# Binding a sheet of mixed chemistry on nicotinate-nucleotide adenylyltransferase

A β-sheet that mixes aromatic and aliphatic side chains with charged ones poses a chemical problem. A binder must cover the nonpolar patches without stripping water from charges it cannot pair. Here the sheet belonged to nicotinate-nucleotide adenylyltransferase from Gelidibacter, possibly one domain of it. All structures and binding outcomes below are computed predictions, not laboratory measurements.

Target: MKAMLIGLSILGFTNLSSAQNLKHNVSYVHMDEIVVSPMKNVSYYNSVYNPYASKEVIMLESDVSNYDVSNSKIFDNTIETYKVWFENTEGSILAVYNKDGELINSVEKFEHARLPESVRLTLKNTYPDWTLNSTVYRVNYFKGIDVKKVYNIQLKRDREKVNLKIDCQGVILRSSD

Starting binder: VKIREFGPSEQPPNTLLGRFQNYVNLLVSMHDNGEKDEEAIEAVYDKIEELADQIAAEQRALS

Predicted complex (target, then binder):
Amino acid sequence: MKAMLIGLSILGFTNLSSAQNLKHNVSYVHMDEIVVSPMKNVSYYNSVYNPYASKEVIMLESDVSNYDVSNSKIFDNTIETYKVWFENTEGSILAVYNKDGELINSVEKFEHARLPESVRLTLKNTYPDWTLNSTVYRVNYFKGIDVKKVYNIQLKRDREKVNLKIDCQGVILRSSD
Amino acid sequence: VKIREFGPSEQPPNTLLGRFQNYVNLLVSMHDNGEKDEEAIEAVYDKIEELADQIAAEQRALS
């Protein structure tokens, strides 16, 4: 009787220590932005990642990367591809997964895009007297193909507008003027 | 963050990757019928960016 009670007390104390460790670990993991959570579709995420993009872009791309199609409400073993629309206040990503959860392709569009320095320099050097009217960031991804990232920029001067497509290196791909 | 899932769609006719999956099923039926023109949603994201640069220049011809 006493030995069993002592054993239970020791087990209870051990459980307390585990609870304290869990509490500390849980707090630390949250502050580290869920460091221990594995990412899915890592090739997608590495391809689309843009350190100059806004938080809204990066977080939505992370959601696409981590999406588990097998937990989808529409999941059915007979369905070969799944289209999933992700959106936030700044834009959207249309993602296409196969039934194994691999991202086949995606189409992204974000408004109010934050521009990399390379793009800003091109605008300053090529259009110094123009003001920025709008910015849109588009990404097209196919598994196994180099990703395409384009900034669609509209400039304005008085009543004139110029529409530009510029890549992440600041190269003008297309100009309406 | 909002997430919407769409069921299967009709298989598009032939190549170039199904006319890039029929403008990704016409930008998923112009975002599930909520469309609001915006220059017909930027001409279906500029014809899904010119059929994803004609599917990455036909996967960079032999690269």

The 63-residue minibinder paired its first strand with the target's Lys83, Trp85 and Glu87 and laid two helices across the sheet. Each variant was compared with the working design and replaced it only if superior. Changed residues always belong to the binder, and their partners to the target.

## The paired strand

Changing glutamate 5 to histidine left predicted affinity about level. His5 kept the hydrogen bonds to the target's Tyr67 and Ser72 and the packing against Ile74 and Val84, losing only a bond to the Lys73 backbone. A negative charge seemed unnecessary here.

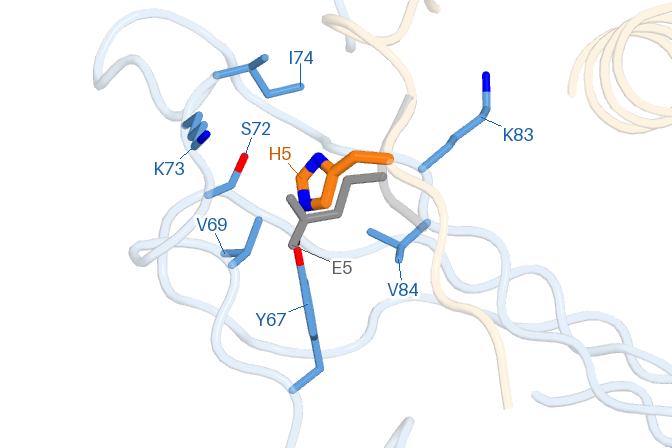
Glutamate 5 to histidine near target Tyr67, Ser72 and Ile74, with the old side chain gray, the new one orange and target residues blue. The close-ups each come from a single predicted structure, whose polar contacts are dashed; the discussion ignores those that don't recur across predictions.

With phenylalanine 6 to leucine and arginine 60 to asparagine, predicted affinity fell sharply. Phe6 had rested on the target's Lys83 and Trp85, and Arg60 had formed a salt bridge with Asp146. The variant could not be placed reliably, leaving the cause unresolved.

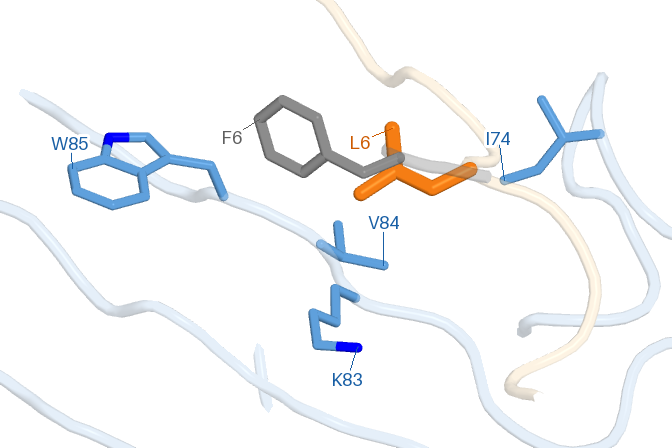
Phenylalanine 6 to leucine, overlaid on the earlier pose beside target Lys83 and Trp85.

## The helices over the sheet

A variant combining leucine 17 to phenylalanine, valine 28 to tyrosine and glutamate 49 to leucine was superior by the score and became the working design. The binder shifted on the sheet. Leu17 had only grazed the target's Phe142, whereas Phe17 lay against Lys83 and Leu94.

Val28 had touched Leu94, but Tyr28 covered the target's Phe142, Lys143 and Ile145 and hydrogen-bonded to the backbone of Ile104 and Lys143. Leu49 traded salt bridges with Arg138 and Lys165 for contact with Val107. The gain could not be assigned to one change.

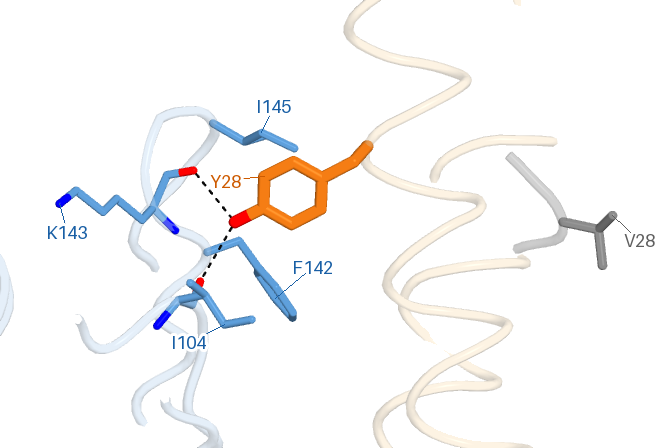
Valine 28 to tyrosine near target Ile104, Phe142, Lys143 and Ile145, with the old binder overlaid on the new pose.

Predicted affinity fell with tyrosine 28 to phenylalanine and alanine 56 to leucine. Lacking a hydroxyl, Phe28 still covered the target's Phe142 and Ile145 but lost both backbone bonds. Ala56 had sat against Trp85, while Leu56 merely brushed it and its neighbors. Either loss may have mattered.

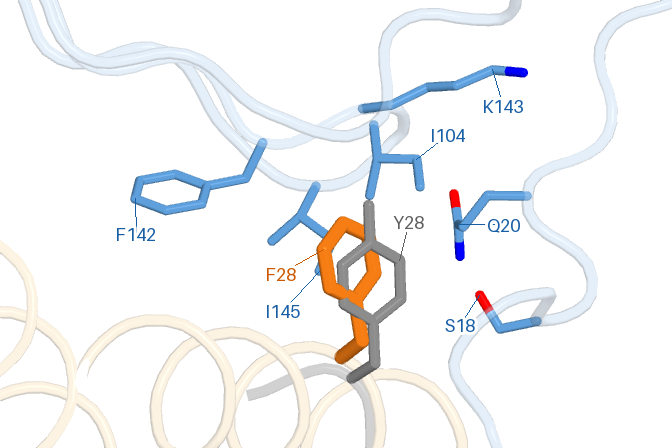
Tyrosine 28 to phenylalanine near target Ile104, Phe142 and Lys143, with the old binder overlaid on the new pose.

## The strand and the second helix

Together, glutamate 5 to serine, phenylalanine 6 to glutamate and glutamine 59 to histidine were far inferior by the score. No dependable binding arrangement emerged. Glu5 had engaged the target's Tyr67 and Ser72, and both Phe6 and Gln59 had touched Trp85, so several contacts were disturbed at once.

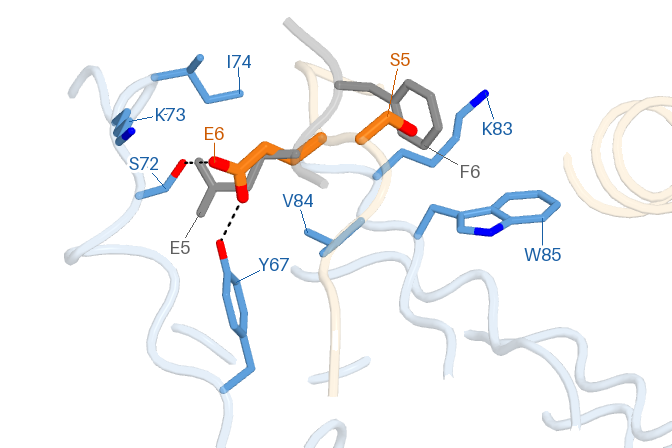
Glutamate 5 to serine and phenylalanine 6 to glutamate near target Tyr67, Ser72, Lys83 and Trp85.

Tyrosine 45 to tryptophan, isoleucine 48 to methionine and aspartate 53 to asparagine brought a steep fall in predicted affinity. Tyr45 and Ile48 had packed against the target's Phe142, with Tyr45 also bonding to Asp146, and Asp53 had paired with Arg138. Added bulk or lost charge could be responsible, but the variant's placement was too uncertain to tell.

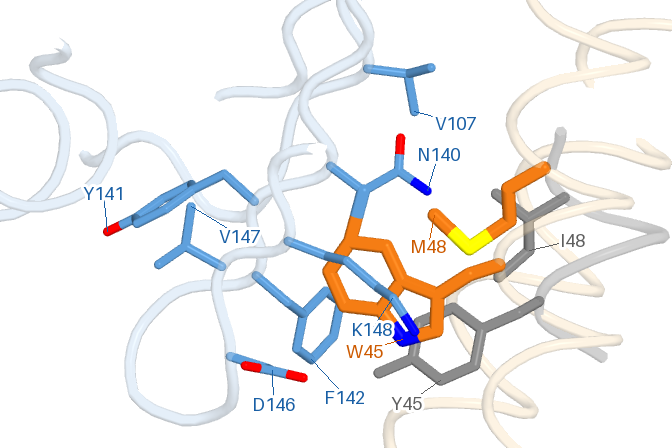
Tyrosine 45 to tryptophan and isoleucine 48 to methionine near target Phe142, Asp146 and Lys148.

Returning leucine 49 to glutamate was far inferior by the score. Glu49 left the target's Val107 and regained its salt bridges with Arg138 and Lys165. However, the binder moved, separating its Phe6 from target Trp85 and its Gln11 from target Lys83. Attractive local pairs apparently came at a cost elsewhere.

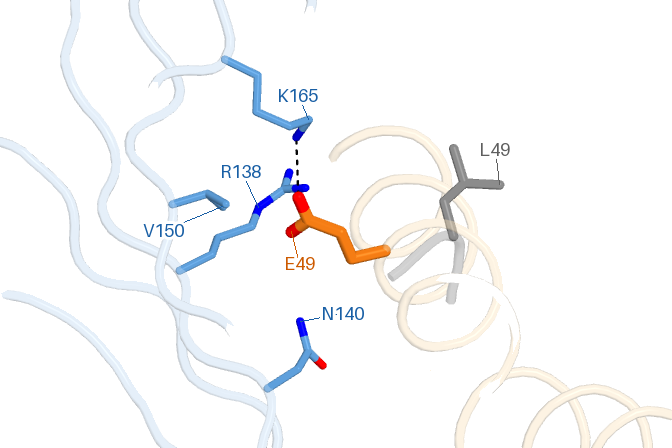
Leucine 49 to glutamate near target Arg138 and Lys165, with the old binder overlaid on the new pose.

## The middle of the sheet

Phenylalanine 20 to tyrosine, glutamine 21 to leucine and alanine 56 to phenylalanine lowered predicted affinity. Tyr20 kept the target's Leu94 and Val107 and added a hydrogen bond to Asn105. Leu21 settled against Val96, and Phe56 reached beyond Trp85 across the sheet. The binder's Leu49 lost Val107, but the mostly enlarged contacts did not explain the decline.

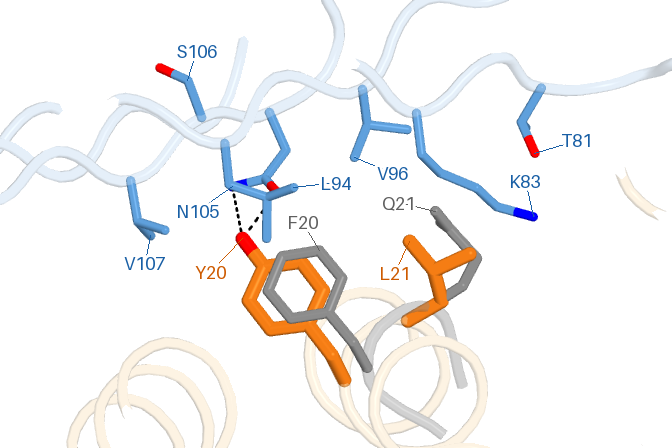
Phenylalanine 20 to tyrosine and glutamine 21 to leucine near target Leu94, Val96, Asn105 and Val107.

For valine 24 to methionine with leucine 49 to phenylalanine, the fall in predicted affinity was large. Position 24 moved from the target's Phe142 to Leu94 and Val107, while Phe49 extended from Val107 to Arg138 and Asn140. The larger side chains may have forced the accompanying shift, which cost the binder's strand contacts with target Ile74 and Trp85.

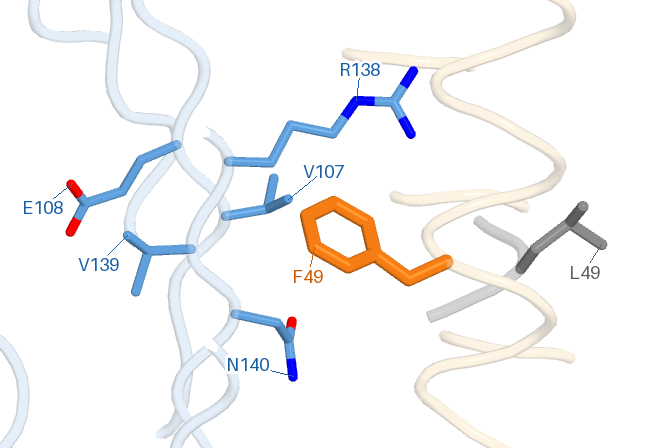
Leucine 49 to phenylalanine near target Val107, Arg138 and Asn140, with the old binder overlaid on the new pose.

Glutamine 11 to serine, tyrosine 28 to leucine and leucine 49 to glutamate made a variant far inferior by the score. Ser11 lost Gln11's bond to the target's Lys83. As the binder shifted, Leu28 left the Phe142 patch for Lys83 and Leu94, which the binder's Phe17 vacated. Glu49 again paired with Arg138 and Lys165, and had already been costly alone.

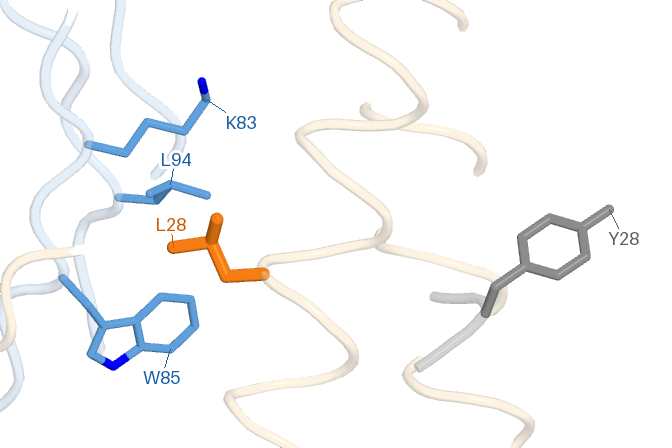
Tyrosine 28 to leucine near target Lys83, Trp85 and Leu94, with the old binder overlaid on the new pose.

## The charged flank and the strand

Predicted affinity rose with tyrosine 45 to arginine and leucine 49 to glutamate, and both changes were carried forward. Arg45 gave up the target's Phe142 and replaced a hydrogen bond to Asp146 with a salt bridge, despite the nearby positive charge of Lys148. Glu49 exchanged Val107 for a salt bridge with Arg138 and a hydrogen bond to Asn140.

Since Glu49 alone had been unfavorable, Arg45 made the difference between those two variants. It perhaps anchored the helix so that glutamate could pair without displacing the binder.

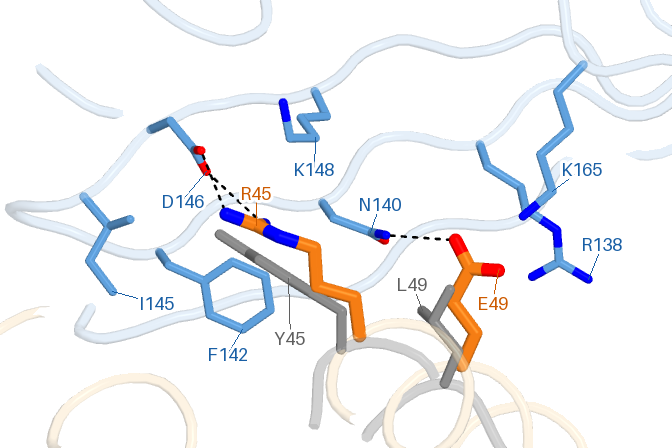
Tyrosine 45 to arginine and leucine 49 to glutamate near target Arg138, Asn140, Asp146 and Lys148.

Phenylalanine 6 to asparagine made no appreciable difference to predicted affinity. Asn6 lost packing against the target's Val84, Trp85 and Leu94 but kept its backbone pairing with Lys83. The binder's Gly7 and Ser9 extended that pairing to target Lys83 and Thr81, possibly compensating for the missing ring.

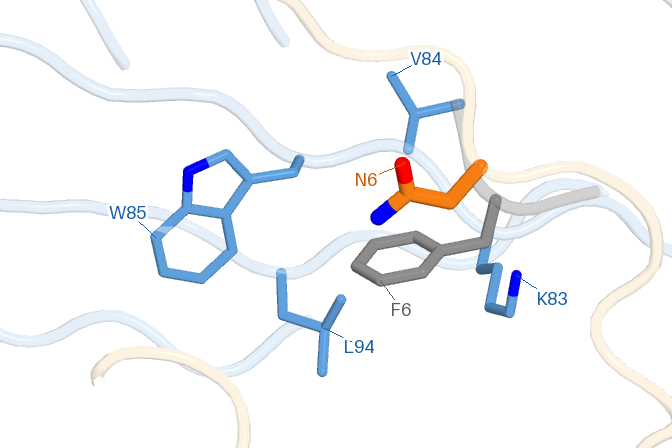
Phenylalanine 6 to asparagine beside target Lys83, Val84, Trp85 and Leu94.

The variant with histidine 31 to phenylalanine and arginine 45 to methionine was inferior by the score. Phe31 touched the target's Ile145 just as histidine had. Met45 reached Phe142 but could not form the salt bridge to Asp146, a plausible though unisolated cause.

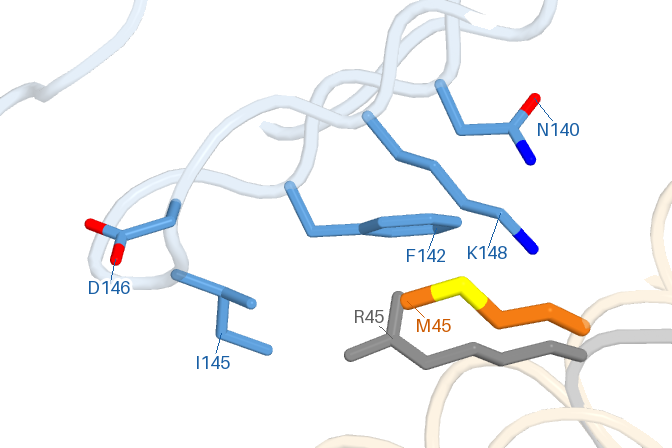
Arginine 45 to methionine near target Phe142, Asp146 and Lys148.

After lysine 2 to tryptophan, tyrosine 28 to glutamine and glutamine 59 to valine, predicted affinity fell. Trp2 kept the backbone bond to the target's Glu87 and added packing, and Val59 stayed against Trp85. Gln28 retained only Ile145, so losing tyrosine's ring and backbone bonds seemed the likeliest explanation.

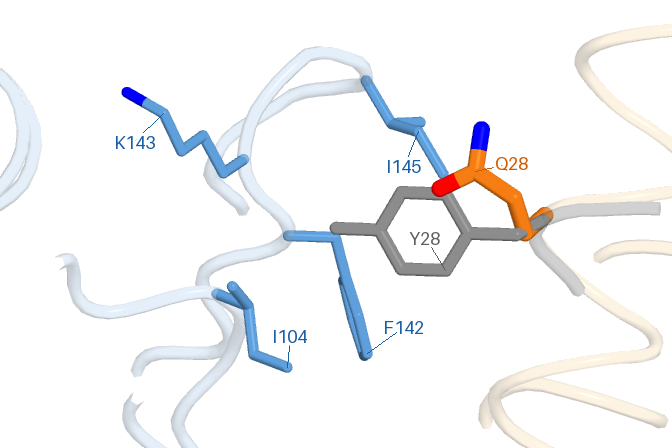
Tyrosine 28 to glutamine near target Ile104, Phe142, Lys143 and Ile145.

## The strand and its adjoining loop

Isoleucine 3 to methionine, glutamate 5 to alanine and glutamate 49 to isoleucine proved far inferior by the score. Previously these positions had engaged the target's Phe86, Tyr67 and Arg138, respectively. With no trustworthy model of the complex, their effects could not be separated.

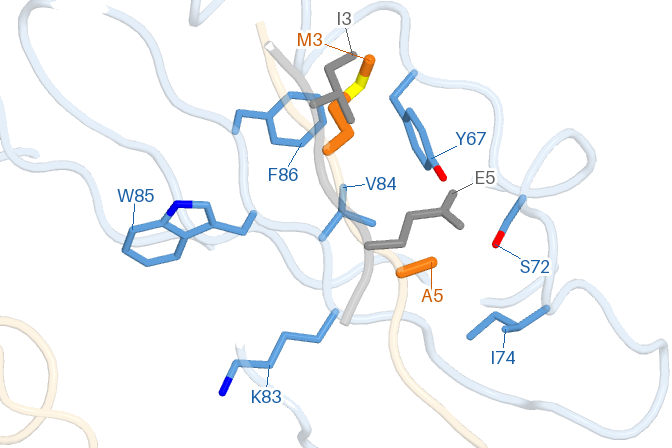
Isoleucine 3 to methionine and glutamate 5 to alanine near target Tyr67, Ser72 and Phe86.

Glutamate 5 to proline raised predicted affinity and entered the working design. Pro5 gave up the hydrogen bonds to the target's Tyr67 and Ser72 and packed against Ser72 and Ile74. The binder's Ile3 now reached target Tyr67, while its Phe6 and Gly7 gained backbone bonds to target Lys83. Proline restricts backbone rotation and may have held the strand in a shape suited to pairing.

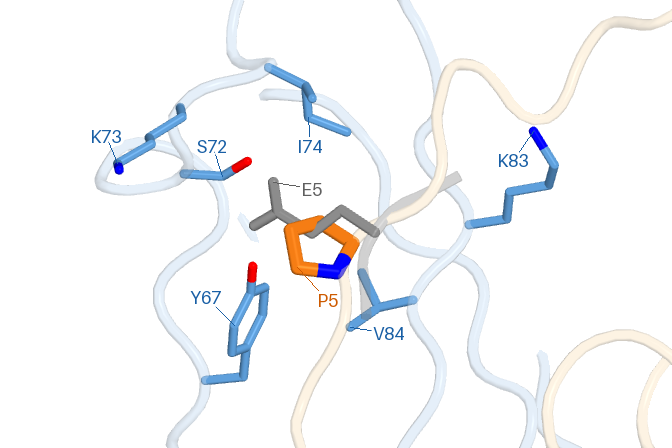
Glutamate 5 to proline near target Tyr67, Ser72, Ile74 and Lys83.

Serine 9 to asparagine was inferior by the score. Ser9 had bonded to the target's Thr81 through both backbone and side chain and had touched Val96. Asn9 held no lasting contact, suggesting that the larger amide fitted this spot poorly.

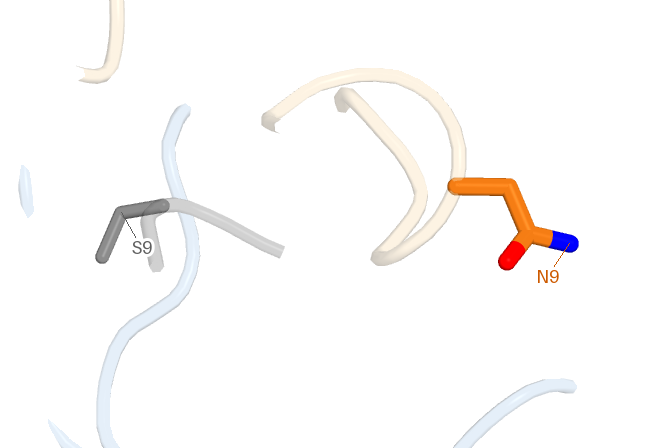
Serine 9 to asparagine, with the old binder overlaid on the new pose and no target residue near enough to draw.

Predicted affinity fell with lysine 2 to tryptophan, phenylalanine 6 to histidine and valine 24 to leucine. Trp2 kept its backbone pairing, and Leu24 added the target's Val96 and Asn105 to Phe142. His6 lost Val84, Trp85 and Leu94, much as Asn6 had without penalty. This time, though, the binder's Gly7 and Pro8 lost backbone bonds to target Lys83, which may explain the difference.

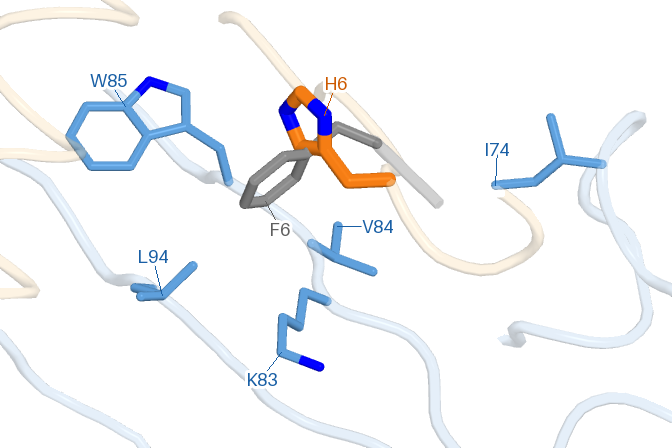
Phenylalanine 6 to histidine beside target Lys83, Val84, Trp85 and Leu94.

## What the target wants from a binder

The best design carried Pro5, Phe17, Tyr28 and Arg45, with Glu49 restored. It was far superior to the start by the score, and its interface was predicted with confidence.

Final binder: VKIRPFGPSEQPPNTLFGRFQNYVNLLYSMHDNGEKDEEAIEAVRDKIEELADQIAAEQRALS

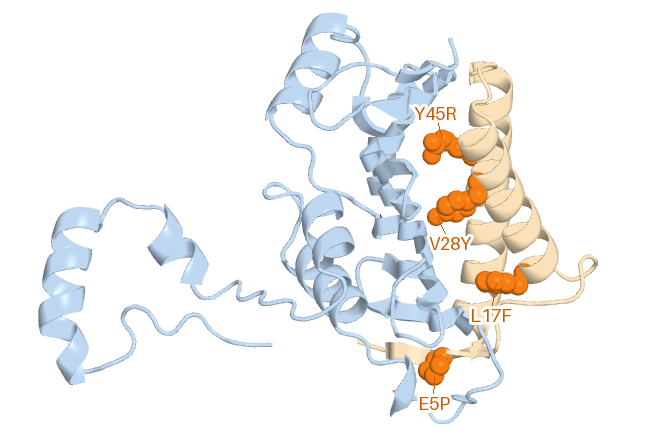
The final complex, with the target pale blue, the binder pale orange and side chains that differ from the start as orange spheres.

The predictions favor a strand paired along the target's Thr81 to Glu87, with proline at binder position 5 and a small hydroxyl side chain at 9. At position 6, backbone pairing appeared to matter more than the ring.

Over the sheet, the best model used binder Phe17 and Phe20 to cover target Leu94. Binder Tyr28 supplied a ring for target Phe142 and Ile145 and a hydroxyl for the nearby backbone, and every variant replacing it fared worse, though always alongside other changes. On the charged flank, the predictions favor binder Arg45 facing target Asp146, together with binder Glu49 facing target Arg138 and Lys165.

They disfavor Glu49 alongside Tyr45 once Phe17 and Tyr28 are present, and asparagine at position 9. Less certainly, they disfavor extra bulk at binder positions 24 and 56. Added contacts were a poor guide when they came with a loosened strand.